# Mutating a nanobody against a Wolinella succinogenes protein

The target is the thioredoxin-like fold domain-containing protein from Wolinella succinogenes.

Target sequence: MIPAVFWLRFYLKKPKGERMRALKVGLFIGLFWLGSALWGGAFEDSLAMAKAQNKPLVVMVSSRACPYCIRTHKQVLSRPSIQKALEGKIWLEVNRDEERLAEAIETRFVPSFFYFSPAGELLGERLGYQLPEAFLEFLLDP

Starting nanobody, numbered sequentially along the chain: EVQLVESGGGVVQPGGSLRLSCVASRIDFDYSTIAWYRQTPGNQRDWLATINPFGSTYYADSVKGRFTVSRDNAKNTVYLQMNSLRPEDTALYYCRDLFDSYWGQGTLVTVSS

Modelled complex:
């Protein structure tokens, strides 16, 4: 016989295949998440991962309909020098329309790039498309 | 829309192995970062492993050395190889596309004697 408490916890599990914004989940159980809440977003998880791995986090803010984001992938991120510079760093590309980011992250321009320390401190930012040489410089000295 | 389907879960004994698969039916899989999570009843989902588009992998301390994430872009598939399984690894396992925050339906792994 399964306890009622177990059934209630099972009922609260993630909906099948649907997206759930971390903020709405937080509001639903807001009285219980004081001071230690995670809104479950990819950015928050990546910050935790960067801290746990003692690695920087590099975030590319993107969107679905973004020609310069596609150009970044094809002309910048594809370069061996850029991929080498990204070794040892956590990489995250987020859709600005689907992900809630820290207040310090400007999301009006895509692509944009943000460099965080392992402790989660913003060390540098670049708004807009970056040529390969400029992006390499950003990765090596944010 | 993006659809992620996990498979490969089942019942295994402690010390056993399983290989999970996550098949994506979405554009730009070659540029996607995919992560594995697990969840036990009444708990939040725990991050386990991530693989970025460049092949770099990252692991939570709880699974480092036992779990390996890999990808086959030709098949739009990410794998989680789980070795040396323990009873505490019993959970519902999910893959997630971090770009759009899509989740699969999960695959159940039960580790019991």

Every complex described here is a computed model, and every outcome a prediction drawn from it rather than a measurement.

## p.Asp100Glu and p.Tyr102Asp

In the nanobody's CDR3, Asp100 forms a salt bridge with target Arg64, hydrogen-bonds to target Asn95 and lies against the like-charged target Glu98. Binder Tyr102 only grazes target Arg19 and Arg64. The double mutation is predicted to be harmless but no improvement, so it is not kept. Glu100 retains the salt bridge, Asp102 finds no steady partner, and the loop loses its hydrogen bonds to target Asn95 and Glu99, which appear dispensable.

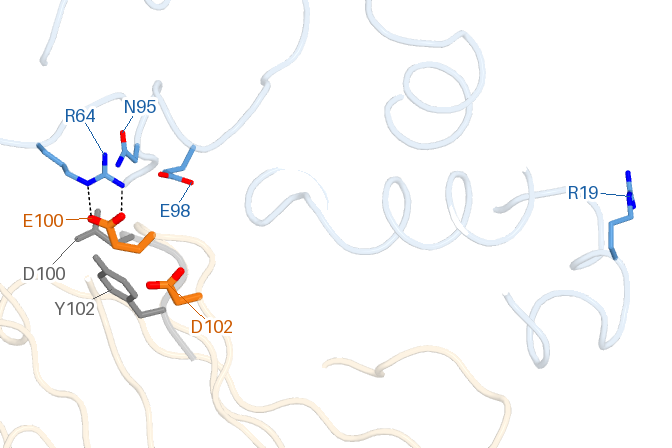
The p.Asp100Glu and p.Tyr102Asp sites, with old side chains in gray, new ones in orange, and target Arg19, Arg64, Asn95 and Glu98 in blue. Only one of the repeated predictions is pictured each time, with dashes for its possible hydrogen bonds; some don't hold up in repeat predictions, and the text doesn't count them.

## p.Asp100Tyr

This mutant removes the charge that pairs binder Asp100 with target Arg64. The calculation is indifferent, and aspartate stays. Tyr100 rests against Arg64 in a shifted pose, and binder Phe99 loses its backbone hydrogen bond to target Asn95. Relief of the repulsion from target Glu98 may offset the lost bonds.

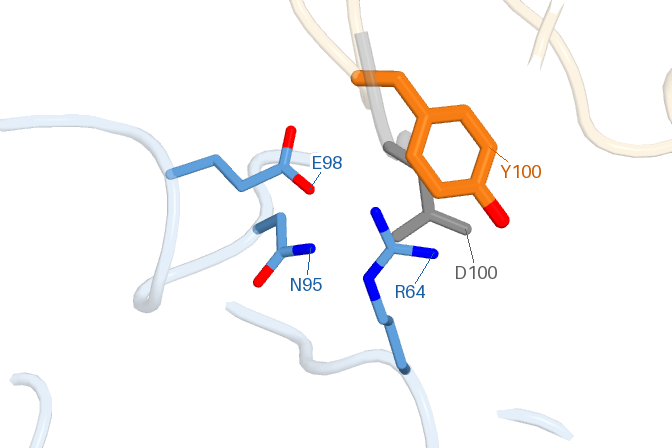
The p.Asp100Tyr site with target Arg64, Asn95 and Glu98.

## p.Pro53Val

Pro53 in CDR2 makes only glancing contact with target Trp91. Valine is predicted to be very damaging and is dropped. It brushes target His73 and Trp91 as the nanobody shifts. These contacts do not explain the loss; perhaps the proline ring holds the loop in shape.

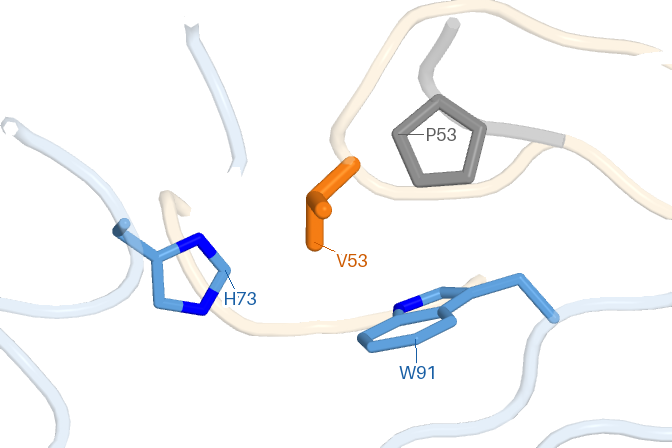
The p.Pro53Val site with target His73 and Trp91.

## p.Thr50Ile and p.Tyr59Glu

In CDR2, Thr50 lies against target Met49, and the backbone of Tyr59 hydrogen-bonds to target Gln53. The pair is predicted to be tolerated, without gain, and is left behind. Both contacts survive a shift in pose, and binder Tyr58 now reaches target Lys55. Presumably little changes because isoleucine is beta-branched like threonine, and a backbone bond needs no particular side chain.

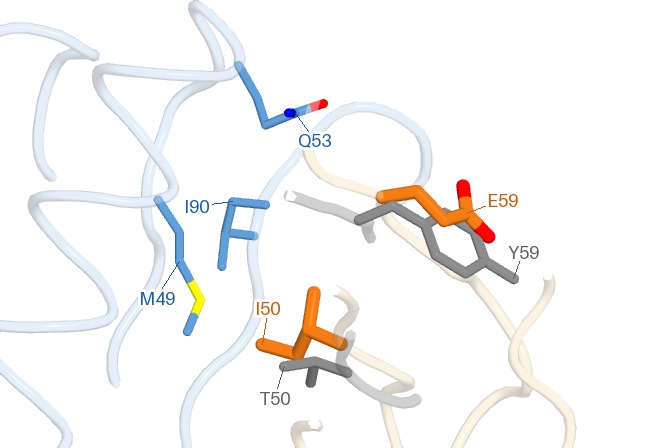
The p.Thr50Ile and p.Tyr59Glu sites with target Met49, Gln53 and Ile90.

## p.Arg96Ile

Arg96 in CDR3 forms a salt bridge with target Asp45 and a hydrogen bond to the backbone of target Gly40. The calculation strongly disfavors isoleucine, so arginine remains. The mutant cannot be placed reliably on the target, probably because a short hydrocarbon side chain supplies neither interaction.

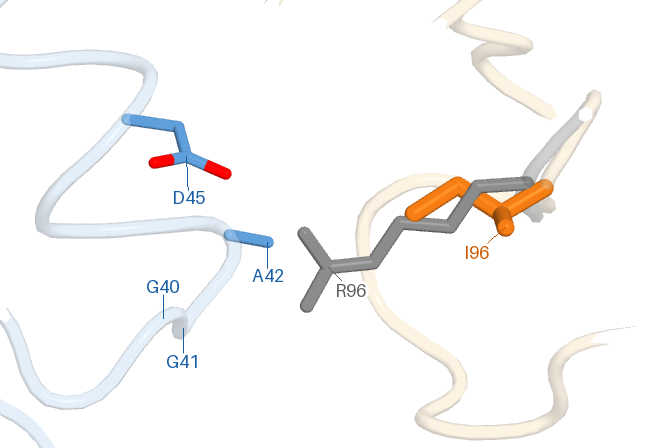
The p.Arg96Ile mutant laid onto the earlier pose, with target Gly40, Gly41, Ala42 and Asp45.

## p.Tyr31Val

Tyr31 in CDR1 leans on target His73. Valine here is expected to hurt and is not adopted. It still touches the histidine, but likely offers less surface than an aromatic ring.

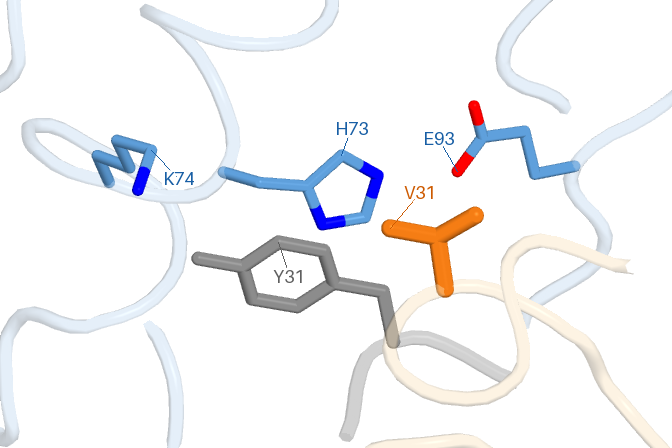
The p.Tyr31Val site with target His73, Lys74 and Glu93.

## p.Arg96Lys

Lysine preserves the positive charge of binder Arg96, the partner of target Asp45 and Gly40. The swap is predicted to be harmful and is discarded. Lys96 only skims target Gly40, Ala42 and Asp45, suggesting that the site needs arginine's reach and guanidinium group as well as its charge.

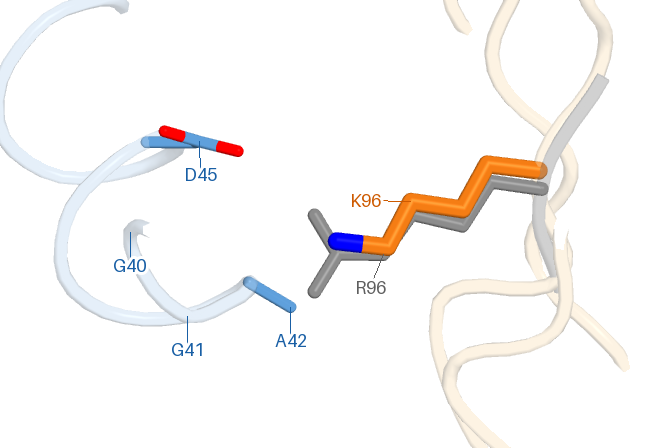
The p.Arg96Lys site with target Gly40, Gly41, Ala42 and Asp45.

## p.Pro53Lys

A long, flexible side chain replaces binder Pro53, which scarcely meets target Trp91. This mutant is disfavored by the calculation, and proline stays. Lys53 settles against target His73, but the pose moves and CDR3 loses hydrogen bonds to target Asn95 and Glu99. The added contact may not repay the loss of proline's rigidity.

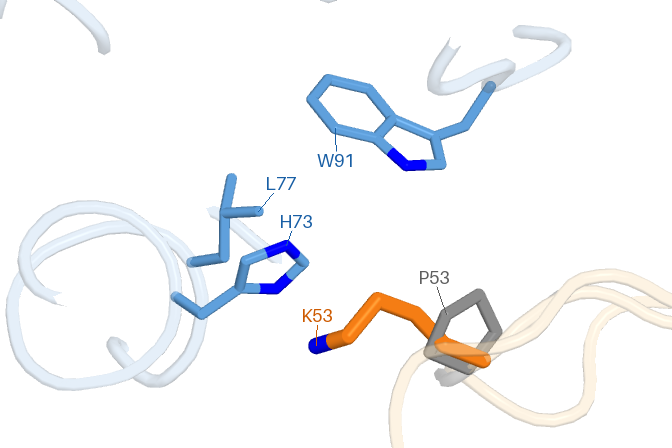
The p.Pro53Lys site with target His73, Leu77 and Trp91.

## p.Phe54Glu

Phe54 in CDR2 nestles among target Leu77, Gln83, Leu86 and Trp91. Glutamate is expected to hurt badly and goes no further. No dependable pose emerges, plausibly because burying a carboxylate in this largely hydrophobic patch is costly.

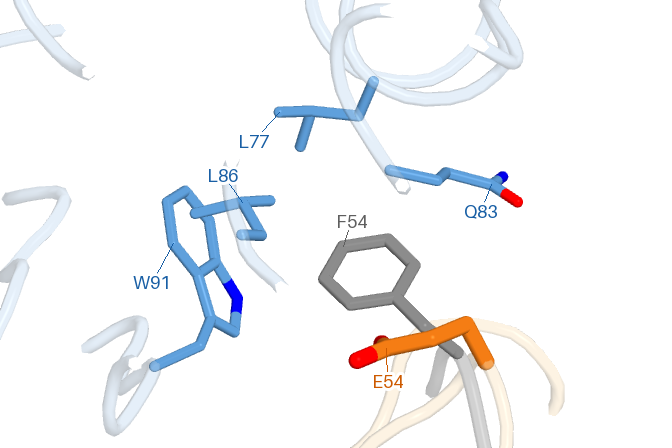
The p.Phe54Glu mutant laid onto the earlier pose, with target Leu77, Gln83, Leu86 and Trp91.

## p.Tyr31Thr

Binder Tyr31, resting on target His73, becomes a small polar residue. The change is predicted to be damaging and is set aside. Threonine keeps that contact, but the nanobody shifts and CDR3 sheds hydrogen bonds to target Asn95 and Glu99. Like valine, it seems a poor substitute for the ring.

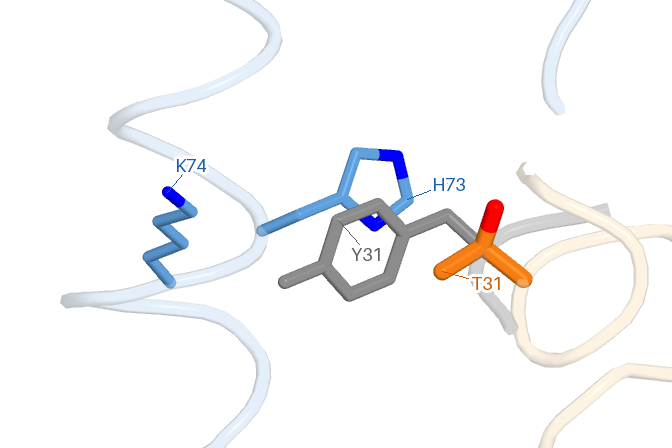
The p.Tyr31Thr site with target His73 and Lys74.

## p.Tyr102Phe

This mutation removes the hydroxyl from binder Tyr102, which lightly touches target Arg19 and Arg64. It is predicted to be neutral, leaving the starting nanobody as the best design so far. Phe102 just grazes Arg64 in a shifted pose, so the hydroxyl probably contributes little.

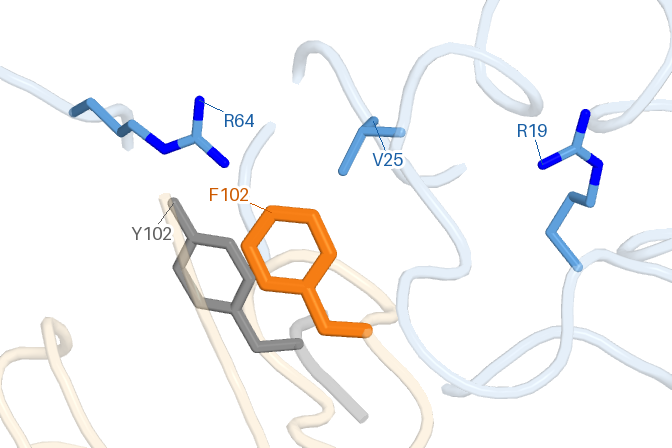
The p.Tyr102Phe site with target Arg19, Val25 and Arg64.

## p.Thr33Val and p.Tyr58Met

Thr33 in CDR1 brushes target Trp91, while Tyr58 in CDR2 lies against target Met49 and Ile90 and hydrogen-bonds to the backbone of target Lys89. Together the mutations are predicted to be very harmful, and the mutant is dropped. It has no trustworthy pose. Each mutation removes a hydroxyl, but this mutant cannot separate their effects.

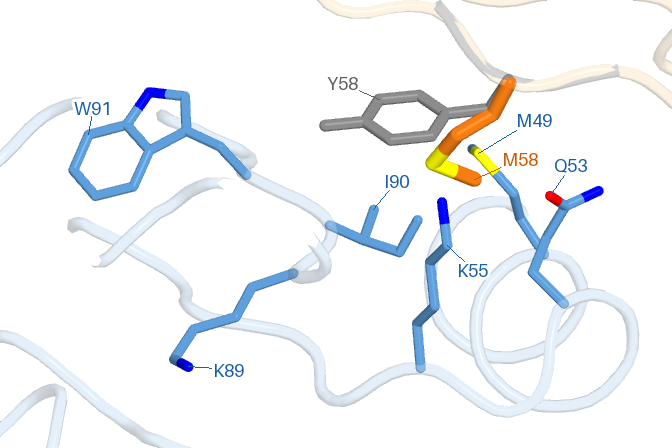
The p.Tyr58Met site, laid onto the earlier pose, with target Met49, Gln53, Lys55, Lys89, Ile90 and Trp91.

## p.Ser56Gln

Ser56 in CDR2 has no lasting contact with the target. Glutamine is favored by the calculation, and this mutant becomes the best design so far. In an adjusted pose, Gln56 hydrogen-bonds to the backbone of target Gln83 and lies against target Glu87. Its extra length likely spans a gap that serine cannot.

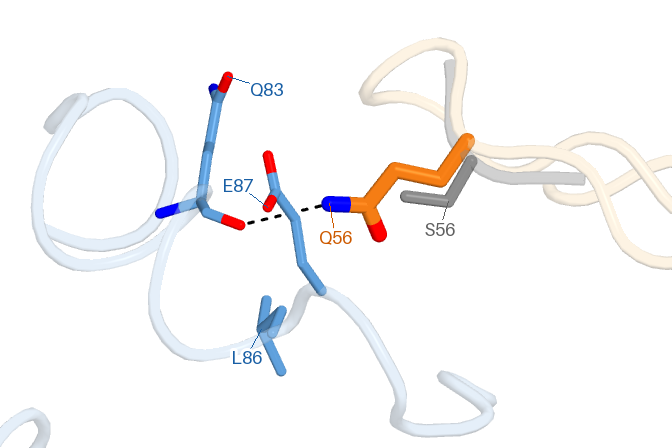
The p.Ser56Gln site with target Gln83, Leu86 and Glu87.

## p.Asp28Tyr

Asp28 in CDR1 lacks a steady partner on the target. Tyrosine is predicted to be advantageous and is carried forward alongside p.Ser56Gln. It packs against target Ile70 and Glu93 and hydrogen-bonds to the latter, while a shift in pose seats binder Pro53 on target Trp91. A ring tipped with a hydroxyl seems well suited to this partly nonpolar, partly acidic surface.

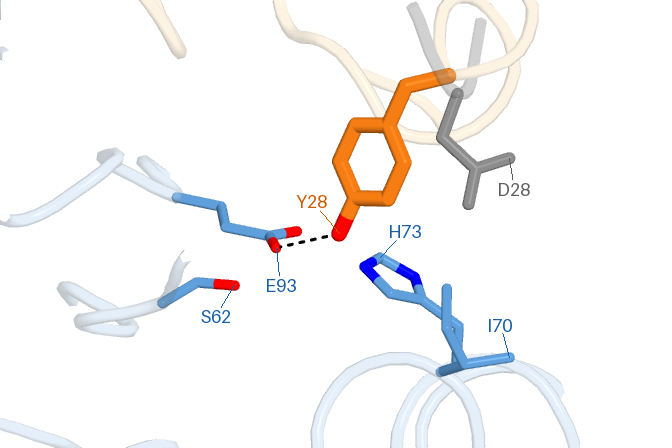
The p.Asp28Tyr site with target Ser62, Ile70, His73 and Glu93.

## p.Phe54Gly

Glycine removes the side chain that binder Phe54 sets among target Leu77, Gln83, Leu86 and Trp91. The mutation is predicted to be severely damaging, so phenylalanine stays. As with glutamate, the model finds no convincing placement. No charge is introduced this time, which points to loss of the ring, perhaps compounded by a looser loop.

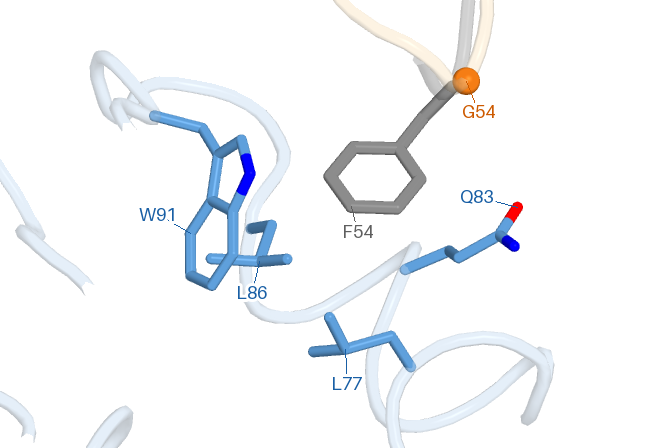
The p.Phe54Gly mutant laid onto the earlier pose, with target Leu77, Gln83, Leu86 and Trp91.

## p.Gly55Asn and p.Tyr58Met

In CDR2, Gly55 makes no stable target contact, while Tyr58 engages target Met49, Ile90 and the Lys89 backbone. This pair is expected to help, and both mutations join the best design so far. Asn55 remains unpartnered, and Met58 gives up the hydrogen bond but fits against target Met49, Gln53 and Ile90. As the pose shifts, binder Trp47 meets target Gln53 and binder Trp103 leaves target Trp39.

Flexible methionine may suit this surface, though neither mutation can be credited alone. Its acceptance here casts suspicion on p.Thr33Val in the earlier pair, but the backgrounds differ.

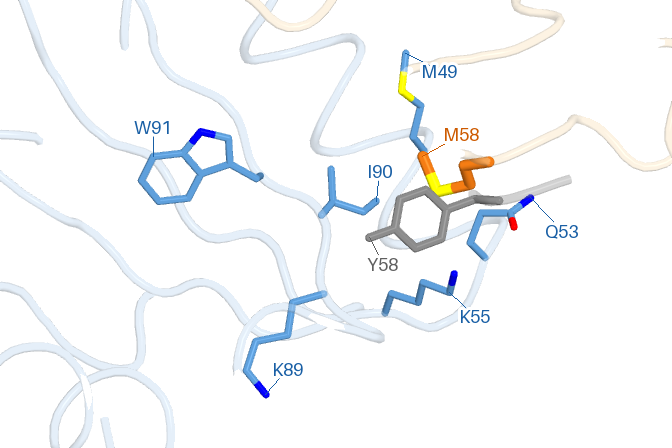
The p.Tyr58Met site with target Met49, Gln53, Lys55, Lys89, Ile90 and Trp91.

## p.Tyr31Leu and p.Phe54Trp

Binder Tyr31 now touches target Ile70 as well as His73, and binder Phe54 still sits among target Leu77, Gln83, Leu86 and Trp91. The calculation heavily disfavors the double mutant, which is not kept. Trp54 meets the same residues, but Leu31 holds only His73. The pose shifts, binder Tyr28 lets go of target Glu93, and binder Arg45 meets target Trp39. The bulkier indole, the missing tyrosine ring or both may be responsible.

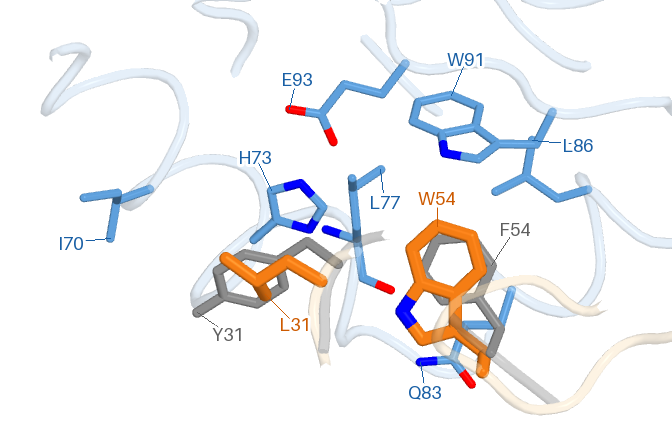
The p.Tyr31Leu and p.Phe54Trp sites with target Ile70, His73, Leu77, Gln83, Leu86, Trp91 and Glu93.

## The design with p.Asp28Tyr, p.Gly55Asn, p.Ser56Gln and p.Tyr58Met

The best design overall carries these four mutations. The calculation favors it greatly over the start and models its interface with confidence.

Final sequence: EVQLVESGGGVVQPGGSLRLSCVASRIYFDYSTIAWYRQTPGNQRDWLATINPFNQTMYADSVKGRFTVSRDNAKNTVYLQMNSLRPEDTALYYCRDLFDSYWGQGTLVTVSS

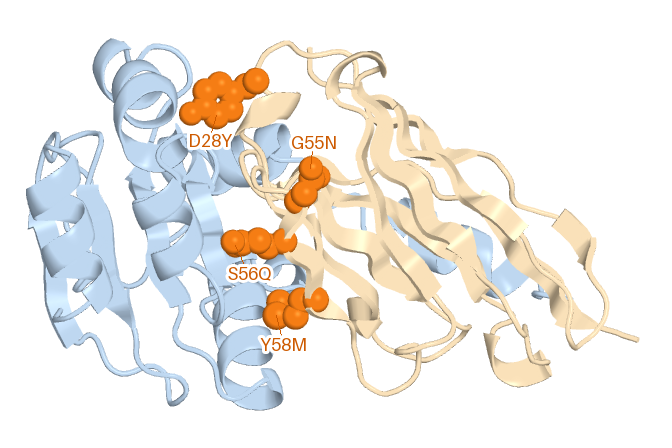
The whole final complex, with the target in pale blue, the nanobody in pale orange and the mutated side chains as orange spheres.

## What this target wants from a binder

The predictions favor a binder anchored by Phe54, on the hydrophobic patch around target Leu77, Leu86 and Trp91, and by Arg96, facing target Asp45 and Gly40. They also prefer proline at binder position 53 and tyrosine at 31. Gains come from longer side chains at previously idle positions: Gln56 reaches the backbone of target Gln83, and Tyr28 ends up hydrogen-bonded to target Ser62 and Glu93. Binder Asn55 and Met58 are supported only as a pair. Binder Leu98 and Phe99 also lie in the interface but are untested.

The calculation tolerates the mutations tried at binder positions 50, 59, 100 and 102 without rewarding them. It argues against glutamate or glycine at 54, isoleucine or even lysine at 96, valine or lysine at 53, and small side chains at 31. It also disfavors pairing Leu31 with Trp54, or Val33 with Met58.